Side-chain preferences of a minibinder against regulatory protein RecX

A tyrosine stood out on a helix near the amino terminus of the target, the gammaproteobacterial regulatory protein RecX. With nearby leucines it formed a nonpolar patch, from which the site extended across more polar, charged helices. Every structure here was computed, and every verdict on binding is a prediction drawn from a modelled interface, not a measurement.

Target sequence: MLSEKNASEIDKNIYHIALRYLAQKEHSRCTLRKKLIQKGFLQQSINVVLDNLSQQKLLDDVRFCESFIQKRIRQGYGPLRIIAECHQYGIADTIILDQLPQDETFWVAIIQKILKKKSKSNDFLKSPLRQIRYLQHRGFKLDQIKVSQKI

Starting binder sequence: HRLTEEEIERLVAEYERKLAKLKRERAAVEARGASLANRRRVIELFRAEQDYESLIRSLEDEARVRRALRRINRIIRDVETGGPAGRIFRAR

Predicted starting complex, target first:
């Protein structure tokens, strides 16, 4: 909750526009800042609004990252791709490392689920070499892929 | 038909119980040793756990989004009408 003194420093137009962006979808601090800069507002005025929204937990990089990682896992992406995408959203490494699954068995299981689903409809992915290329593109590490192929 | 938030909470609790059971079973299999059969069983259990974890996260995300949208929309209305959340702009 803002103190009454600090409330007078917030630009109402920036605050209102930022709330409308957040009503459409969740943002990281970095992605919301980019949207507000595109509207032509001054950096310092934007930062005051972003700090206020963060204090209220309406803007929260931890929450954004958790939702994003789980969405990308459901879509069948590997850890290297997910890390790169989180960096594009300006998420701190400490948040990423805390939330990204560290157990290699977890990722092997995801790979096997992907291959089971795709091999039913695509003979192309029955070749081990083609599996490696496909899964590397989706951001899985080579050693994860090799383990999944042995089991 | 959208699930109510109460239905979401009940489903999450049910799936958390099933997930906990699977995690206990996986720990028991891991304790028996690293045979090929045990490794295959561990992978099968991880896959089932991932399915429940995905369901739980999806339901929790939907409930969280609904709560956040209600709060955001309340604040937007107050800003537009000068209500309680809008009073942070009363110093002009």
């Amino acid at each position: 909750m803002l103190s009454e003194k600090n409330a007078s420093e917030i630009d109402k137009n920036i605050y209102h526009i930022a709330l409308r962006y957040l009503a459409q979808k969740e943002h990281s601090r970095c992605t919301l800042r980019k949207k507000l800069i595109q509207k032509g507002f001054l950096q310092q005025s934007i930062n005051v609004v972003l700090d206020n929204l963060s204090q209220q937990k309406l803007l929260d990089d931890v929450r954004f990252c958790e939702s994003f990682i789980q969405k990308r896992i459901r879509q069948g992406y590997g850890p290297l791709r997910i890390i790169a995408e989180c960096h594009q959203y300006g998420i701190a490494d400490t948040i990423i490392l805390d939330q990204l699954p560290q157990d290699e068995t977890f990722w092997v299981a995801i790979i096997q689920k992907i291959l089971k689903k795709k091999s039913k409809s695509n003979d192309f992915l029955k070749s081990p070499l083609r599996q490696i290329r496909y899964l590397q593109h989706r951001g899985f590490k080579l050693d994860q892929i090799k383990v999944s192929q042995k089991i | 038909h959208r699930l109510t938030e109460e239905e979401i909470e009940r489903l999450v609790a049910e799936y958390e119980r099933k997930l906990a059971k699977l995690k206990r079973e996986r720990a028991a299999v891991e304790a028996r040793g690293a045979s090929l059969a045990n490794r295959r069983r561990v992978i099968e259990l991880f896959r089932a756990e991932q399915d429940y974890e995905s369901l739980i996260r999806s339901l929790e995300d939907e409930a969280r989004v609904r709560r956040a949208l209600r709060r955001i929309n309340r604040i937007i209305r107050d800003v537009e009408t000068g209500g309680p959340a809008g009073r942070i702009f009363r110093a002009r």

The 92-residue binder met the target mainly through its second helix, which held all the mutated positions except 88, in the third helix, and 89 and 91, in the loop beyond. Mutations always refer to the binder, and each design was made from, and compared with, the best design so far.

1. R57F, R64E and R71F replaced three arginines. Arg57 had formed a salt bridge with target Glu66, Arg64 had paired with target Glu26 beside Arg63 and Ser67, and Arg71 had hydrogen-bonded to the target's Gln56 backbone. Predicted binding was reduced, and the starting design was kept. No reliable pose emerged, but lost polar bonds and an acid facing Glu26 were plausible causes.

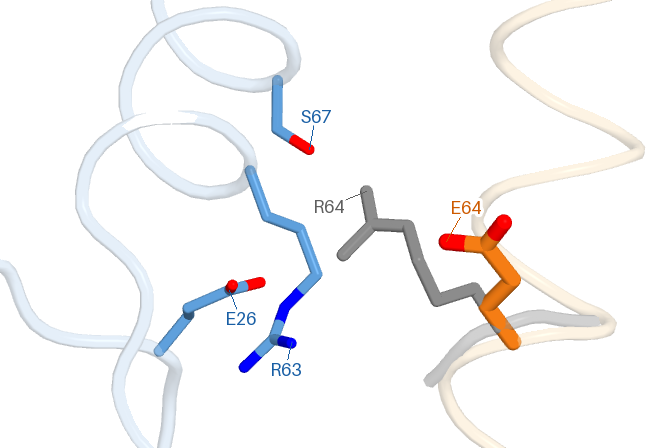
R64E laid onto the earlier pose near target Glu26, Arg63 and Ser67, with the old side chain gray, the new one orange and target residues blue. The close-ups each come from a single predicted structure, whose polar contacts are dashed; only those that persist from model to model count as bonds in the text.

2. I75W enlarged an isoleucine that lay against target Tyr15 and Leu19. The modelled interface deteriorated, and the mutation was dropped. The binder could not be placed with confidence; the indole ring may have been too bulky for this patch.

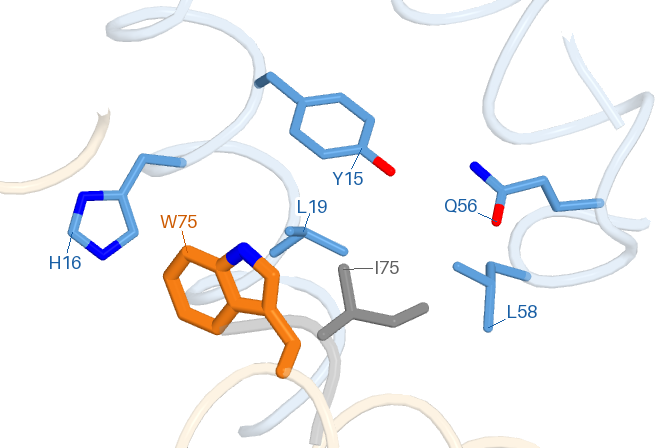
I75W overlaid on the earlier pose, with target Tyr15, Leu19 and Leu58.

3. A68L extended an alanine that had no lasting contact with the target. Predicted binding was greatly improved, making this the best design so far. Leu68 and binder Ile75 now both touched target Leu58, while binder Ile72 let go of it. Better burial of this nonpolar loop residue probably outweighed the losses, which included binder Glu80's salt bridge to target Arg20.

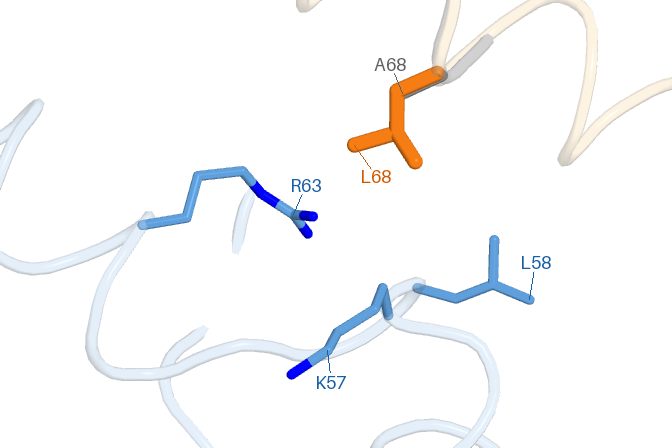
A68L beside target Lys57, Leu58 and Arg63.

4. F46R and S58A changed a phenylalanine resting on target Thr105 and a serine grazing target Arg74. The pair was predicted to be tolerated, and was not carried forward. Arg46 formed a salt bridge with target Asp103 and Ala58 lay against Arg74, perhaps an even trade for the aromatic contact.

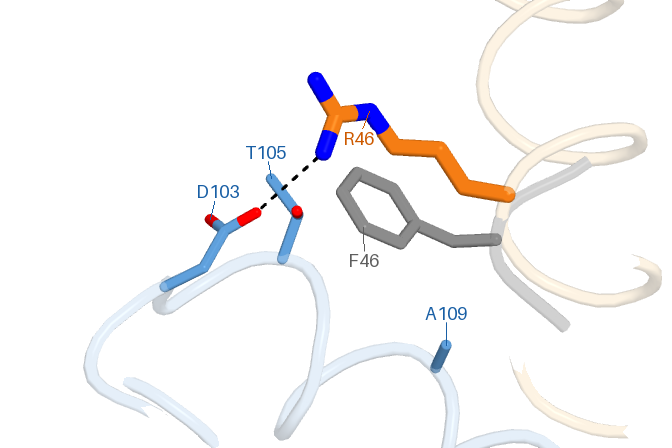
F46R with target Asp103, Thr105 and Ala109.

5. L68K, R71E and F89L came together. Leu68 and Arg71 had covered target Leu58, the arginine also bonding to the Gln56 backbone, while Phe89 had nestled among target Ile10, Asp11, Lys12 and Tyr15. The combination was predicted to be severely damaging and was discarded. Without a trustworthy pose the cause remained uncertain, although the new charges around Leu58 were the likeliest explanation.

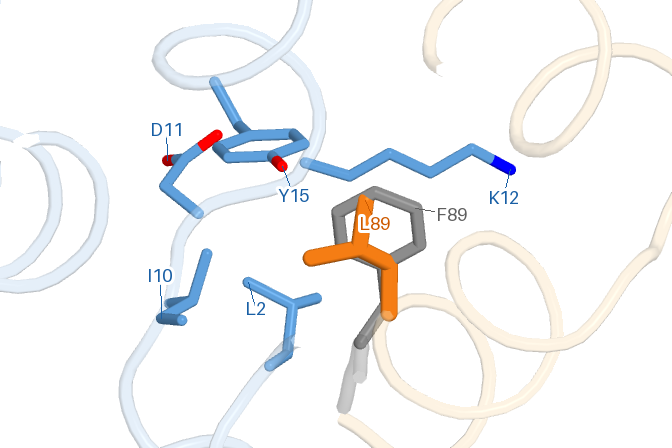
F89L among target Ile10, Asp11, Lys12 and Tyr15.

6. I75L moved the branch point of a side chain touching target Tyr15, Leu19 and Leu58. Predicted binding was essentially unchanged, so Ile75 stayed. Leucine lost Tyr15 but held both target leucines, suggesting that a similarly sized aliphatic group fitted where tryptophan had not.

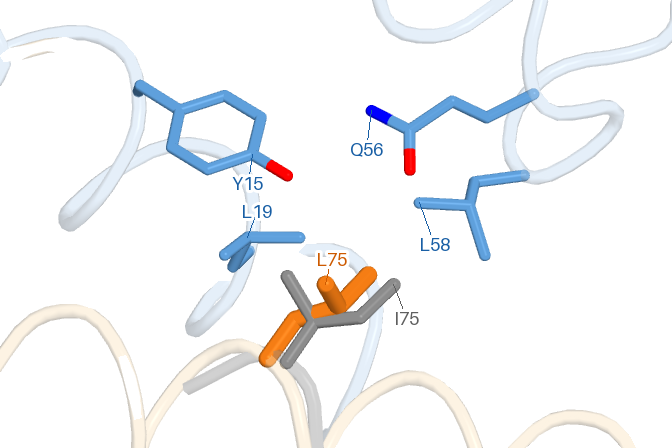
I75L facing target Tyr15, Leu19 and Leu58.

7. R71K exchanged the arginine that bonded to the target's Gln56 backbone and leaned on Leu58. The modelled interface held level, and design 3 remained the best so far. Lysine reproduced both interactions, presumably because it too offers a hydrogen-bond donor on a long aliphatic stem.

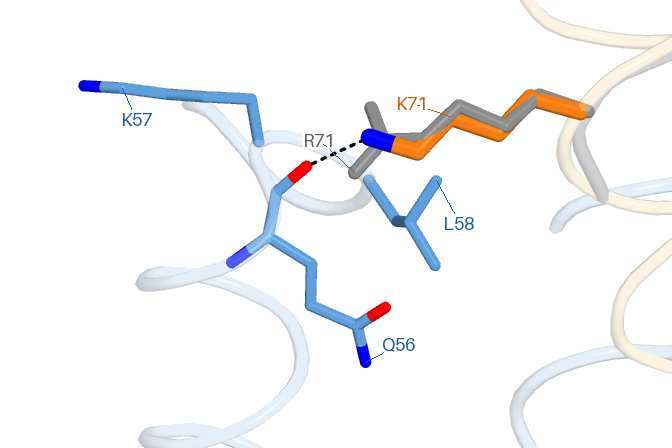
R71K next to target Gln56, Lys57 and Leu58.

8. F46V and R47Q replaced the phenylalanine on target Thr105 and an arginine close to target Lys116. The modelled interface improved markedly, and both were carried forward. Val46 and Gln47 met target Ala109, the glutamine bonding to its backbone, while binder Arg39 and Arg40 reached target Ile151. Relief of repulsion from Lys116 and a closer fit may both have helped; neither mutation was tested alone.

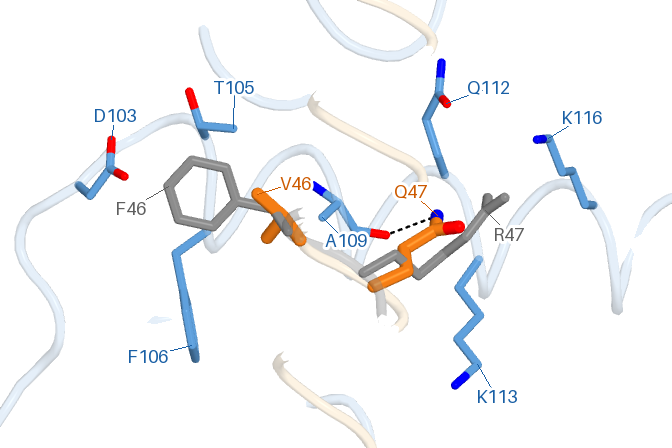
R47Q and F46V with target Thr105, Ala109, Lys113 and Lys116.

9. I88F, F89Q and A91N altered the binder's tail. Ile88 had touched target Leu2, Ala7 and Tyr15, Phe89 had covered Ile10 to Lys12 and Tyr15, and Ala91 had lacked a steady partner. Predicted binding stayed about the same, and the set was not retained. Phe88 settled among target Asp11, Tyr15, Val48, Val49 and Asn52, while the Gln89 backbone bonded to Asn52 and Asn91 to target Gln55. One ring apparently stood in for the other.

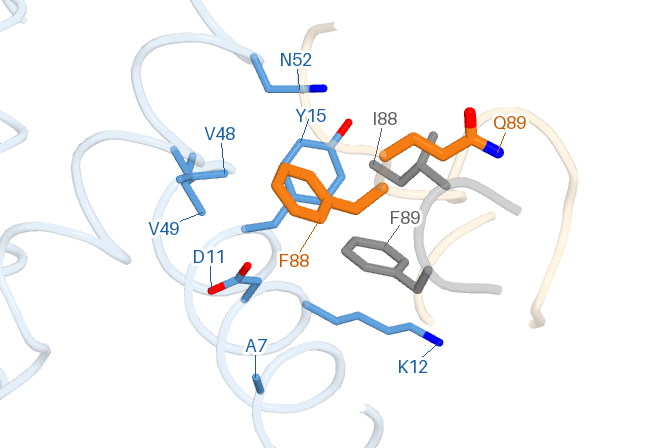
I88F and F89Q near target Asp11, Tyr15, Val48 and Asn52.

10. D61H replaced an aspartate that hydrogen-bonded to target Ser67 near the like-charged Glu26. The mutation was predicted to be tolerated, without gain, and Asp61 stayed. Histidine preserved the bond, so the charge repulsion had probably cost little.

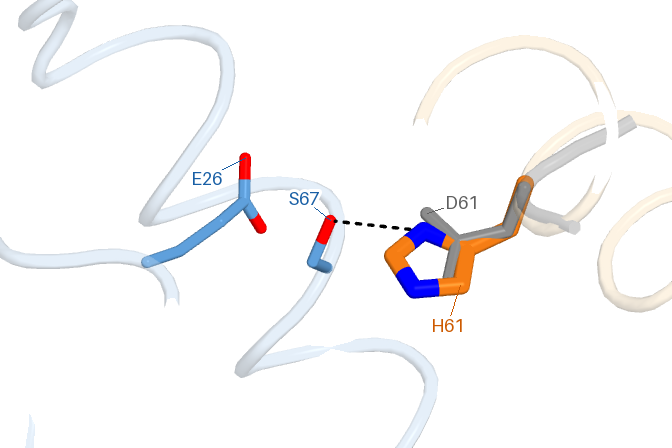
D61H with target Glu26 and Ser67.

11. I88R put a charge where isoleucine had met target Leu2, Ala7 and Tyr15. No appreciable change in predicted binding followed, and the mutation was set aside. Arg88 merely brushed target Gln56, which implied that the earlier packing was dispensable.

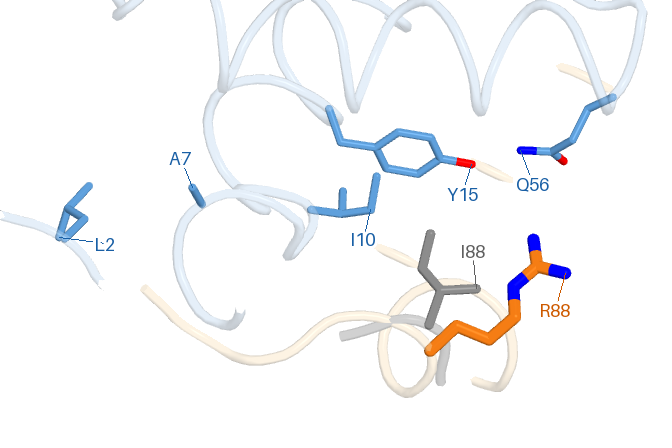
I88R with target Leu2, Ala7, Tyr15 and Gln56.

12. I76L reshaped a residue lying on target Leu19 and Arg20. The modelled interface neither improved nor deteriorated, leaving design 8 the best so far. Leu76 kept only Leu19, and that nonpolar contact seemed sufficient.

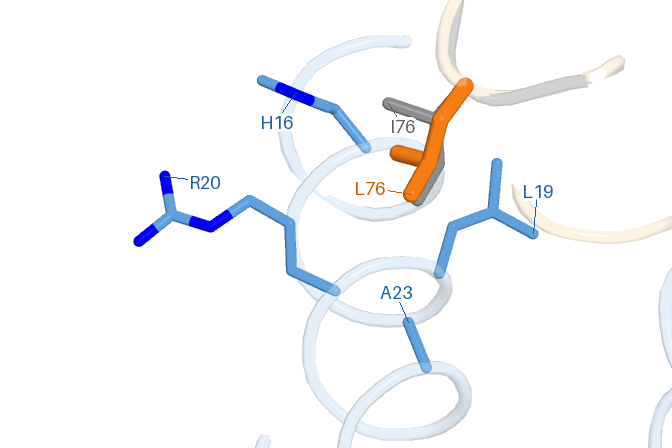
I76L beside target His16, Leu19, Arg20 and Ala23.

13. R57F, S58Q and V65R changed an arginine that by now touched only target Gln70, and two residues without steady contacts. Together they were predicted to be advantageous, giving a new best design so far. Phe57 spread across target Glu66, Ser67 and Gln70, and Gln58 met target Arg74. Arg65 lay along target Lys25 and bonded to the backbone of Leu22 and Ala23, at a helix end where free carbonyls would suit a positive donor. The broader coverage probably helped, although no single mutation could be credited.

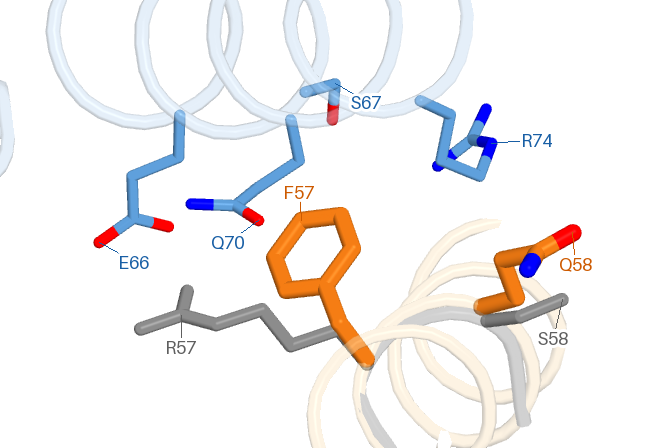
R57F and S58Q facing target Glu66, Ser67, Gln70 and Arg74.

14. Q47S, I72Y and I76Y replaced the glutamine on target Ala109 and two isoleucines that between them covered target Leu19, Arg20, Leu22 and Ala23. Predicted binding was effectively unchanged, and none was kept. Ser47 bonded to target Lys113, Tyr72 to target Arg63 and the Leu58 backbone, and Tyr76 reached target His16. These gains may have been offset as binder Leu68 left Leu58 and binder Glu80 lost its bond to His16.

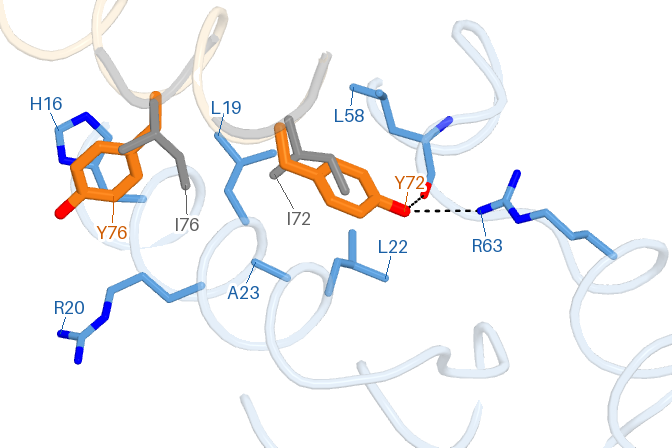
I72Y and I76Y among target His16, Leu19, Leu22, Leu58 and Arg63.

15. R65D and F89D substituted acids for the arginine at the target's Leu22 and Ala23 backbone and the phenylalanine beside target Tyr15. The pair was predicted to be tolerated but was not adopted. Asp65 sat near the like-charged target Glu26, and Asp89 found no steady partner. The contacts did not explain why this cost so little.

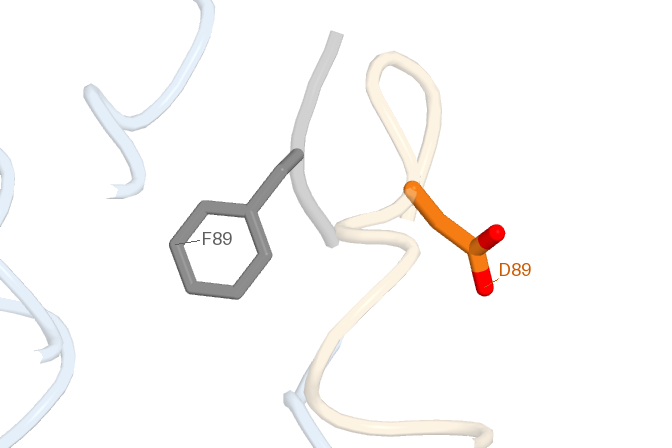
F89D, with the old binder laid onto the new pose and no target residue near enough to draw.

16. I88R recurred in a background where Ile88 touched only target Tyr15. The modelled interface fared about as well as before, and Ile88 was retained. Arg88 made no persistent contact, again suggesting a peripheral position.

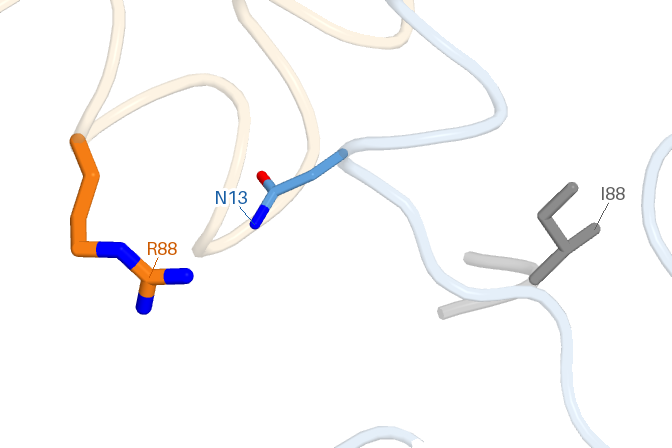
I88R and target Asn13, with the old binder superimposed on the new pose.

17. Q47L, I88P and F89Y altered the glutamine bonded to target Ala109 and both tail residues touching target Tyr15. Predicted binding scarcely moved, and the mutations were not kept. Leu47 rested on target Ala109 and Lys113, Pro88 stayed on Tyr15, and the Tyr89 backbone bonded to target Asn52. The glutamine's hydrogen bond therefore appeared inessential.

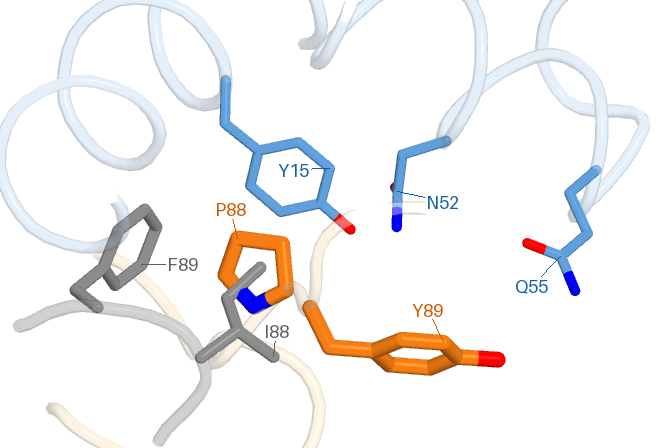
F89Y and I88P near target Tyr15, Asn52 and Gln55, with the old binder laid onto the new pose.

The best design overall was design 13, which carried F46V, R47Q, R57F, S58Q, V65R and A68L. Its interface was modelled with confidence, and its predicted binding was greatly improved over the start.

Final binder sequence: HRLTEEEIERLVAEYERKLAKLKRERAAVEARGASLANRRRVIELVQAEQDYESLIFQLEDEARRRRLLRRINRIIRDVETGGPAGRIFRAR

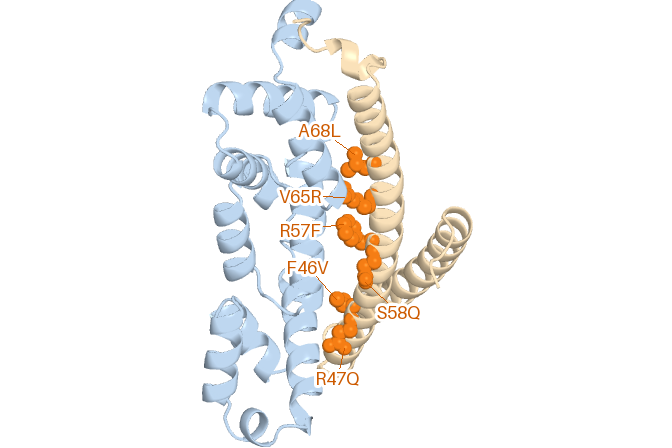
The whole final complex, with the target pale blue, the binder pale orange and side chains that differ from the start as orange spheres.

The predictions favored a long helix presenting nonpolar residues at binder positions 68, 72, 75 and 76 to target Tyr15, Leu19, Leu22, Ala23 and Leu58. Leucine at 68 was the only gain isolated to a single mutation. Position 75 suited isoleucine or leucine, 72 and 76 also accepted tyrosine, and 71 took arginine or lysine as a donor to the target backbone.

Elsewhere on the binder, they favored valine at 46 with an uncharged residue at 47, facing target Ala109, and Phe57, Gln58 and Arg65 as a group, although Arg65 appeared replaceable. Positions 88 and 89 accepted widely varied chemistry. The predictions argued against tryptophan at 75 and, on the weaker evidence of combined mutations, against lysine at 68, glutamate at 64, and glutamate or phenylalanine at 71.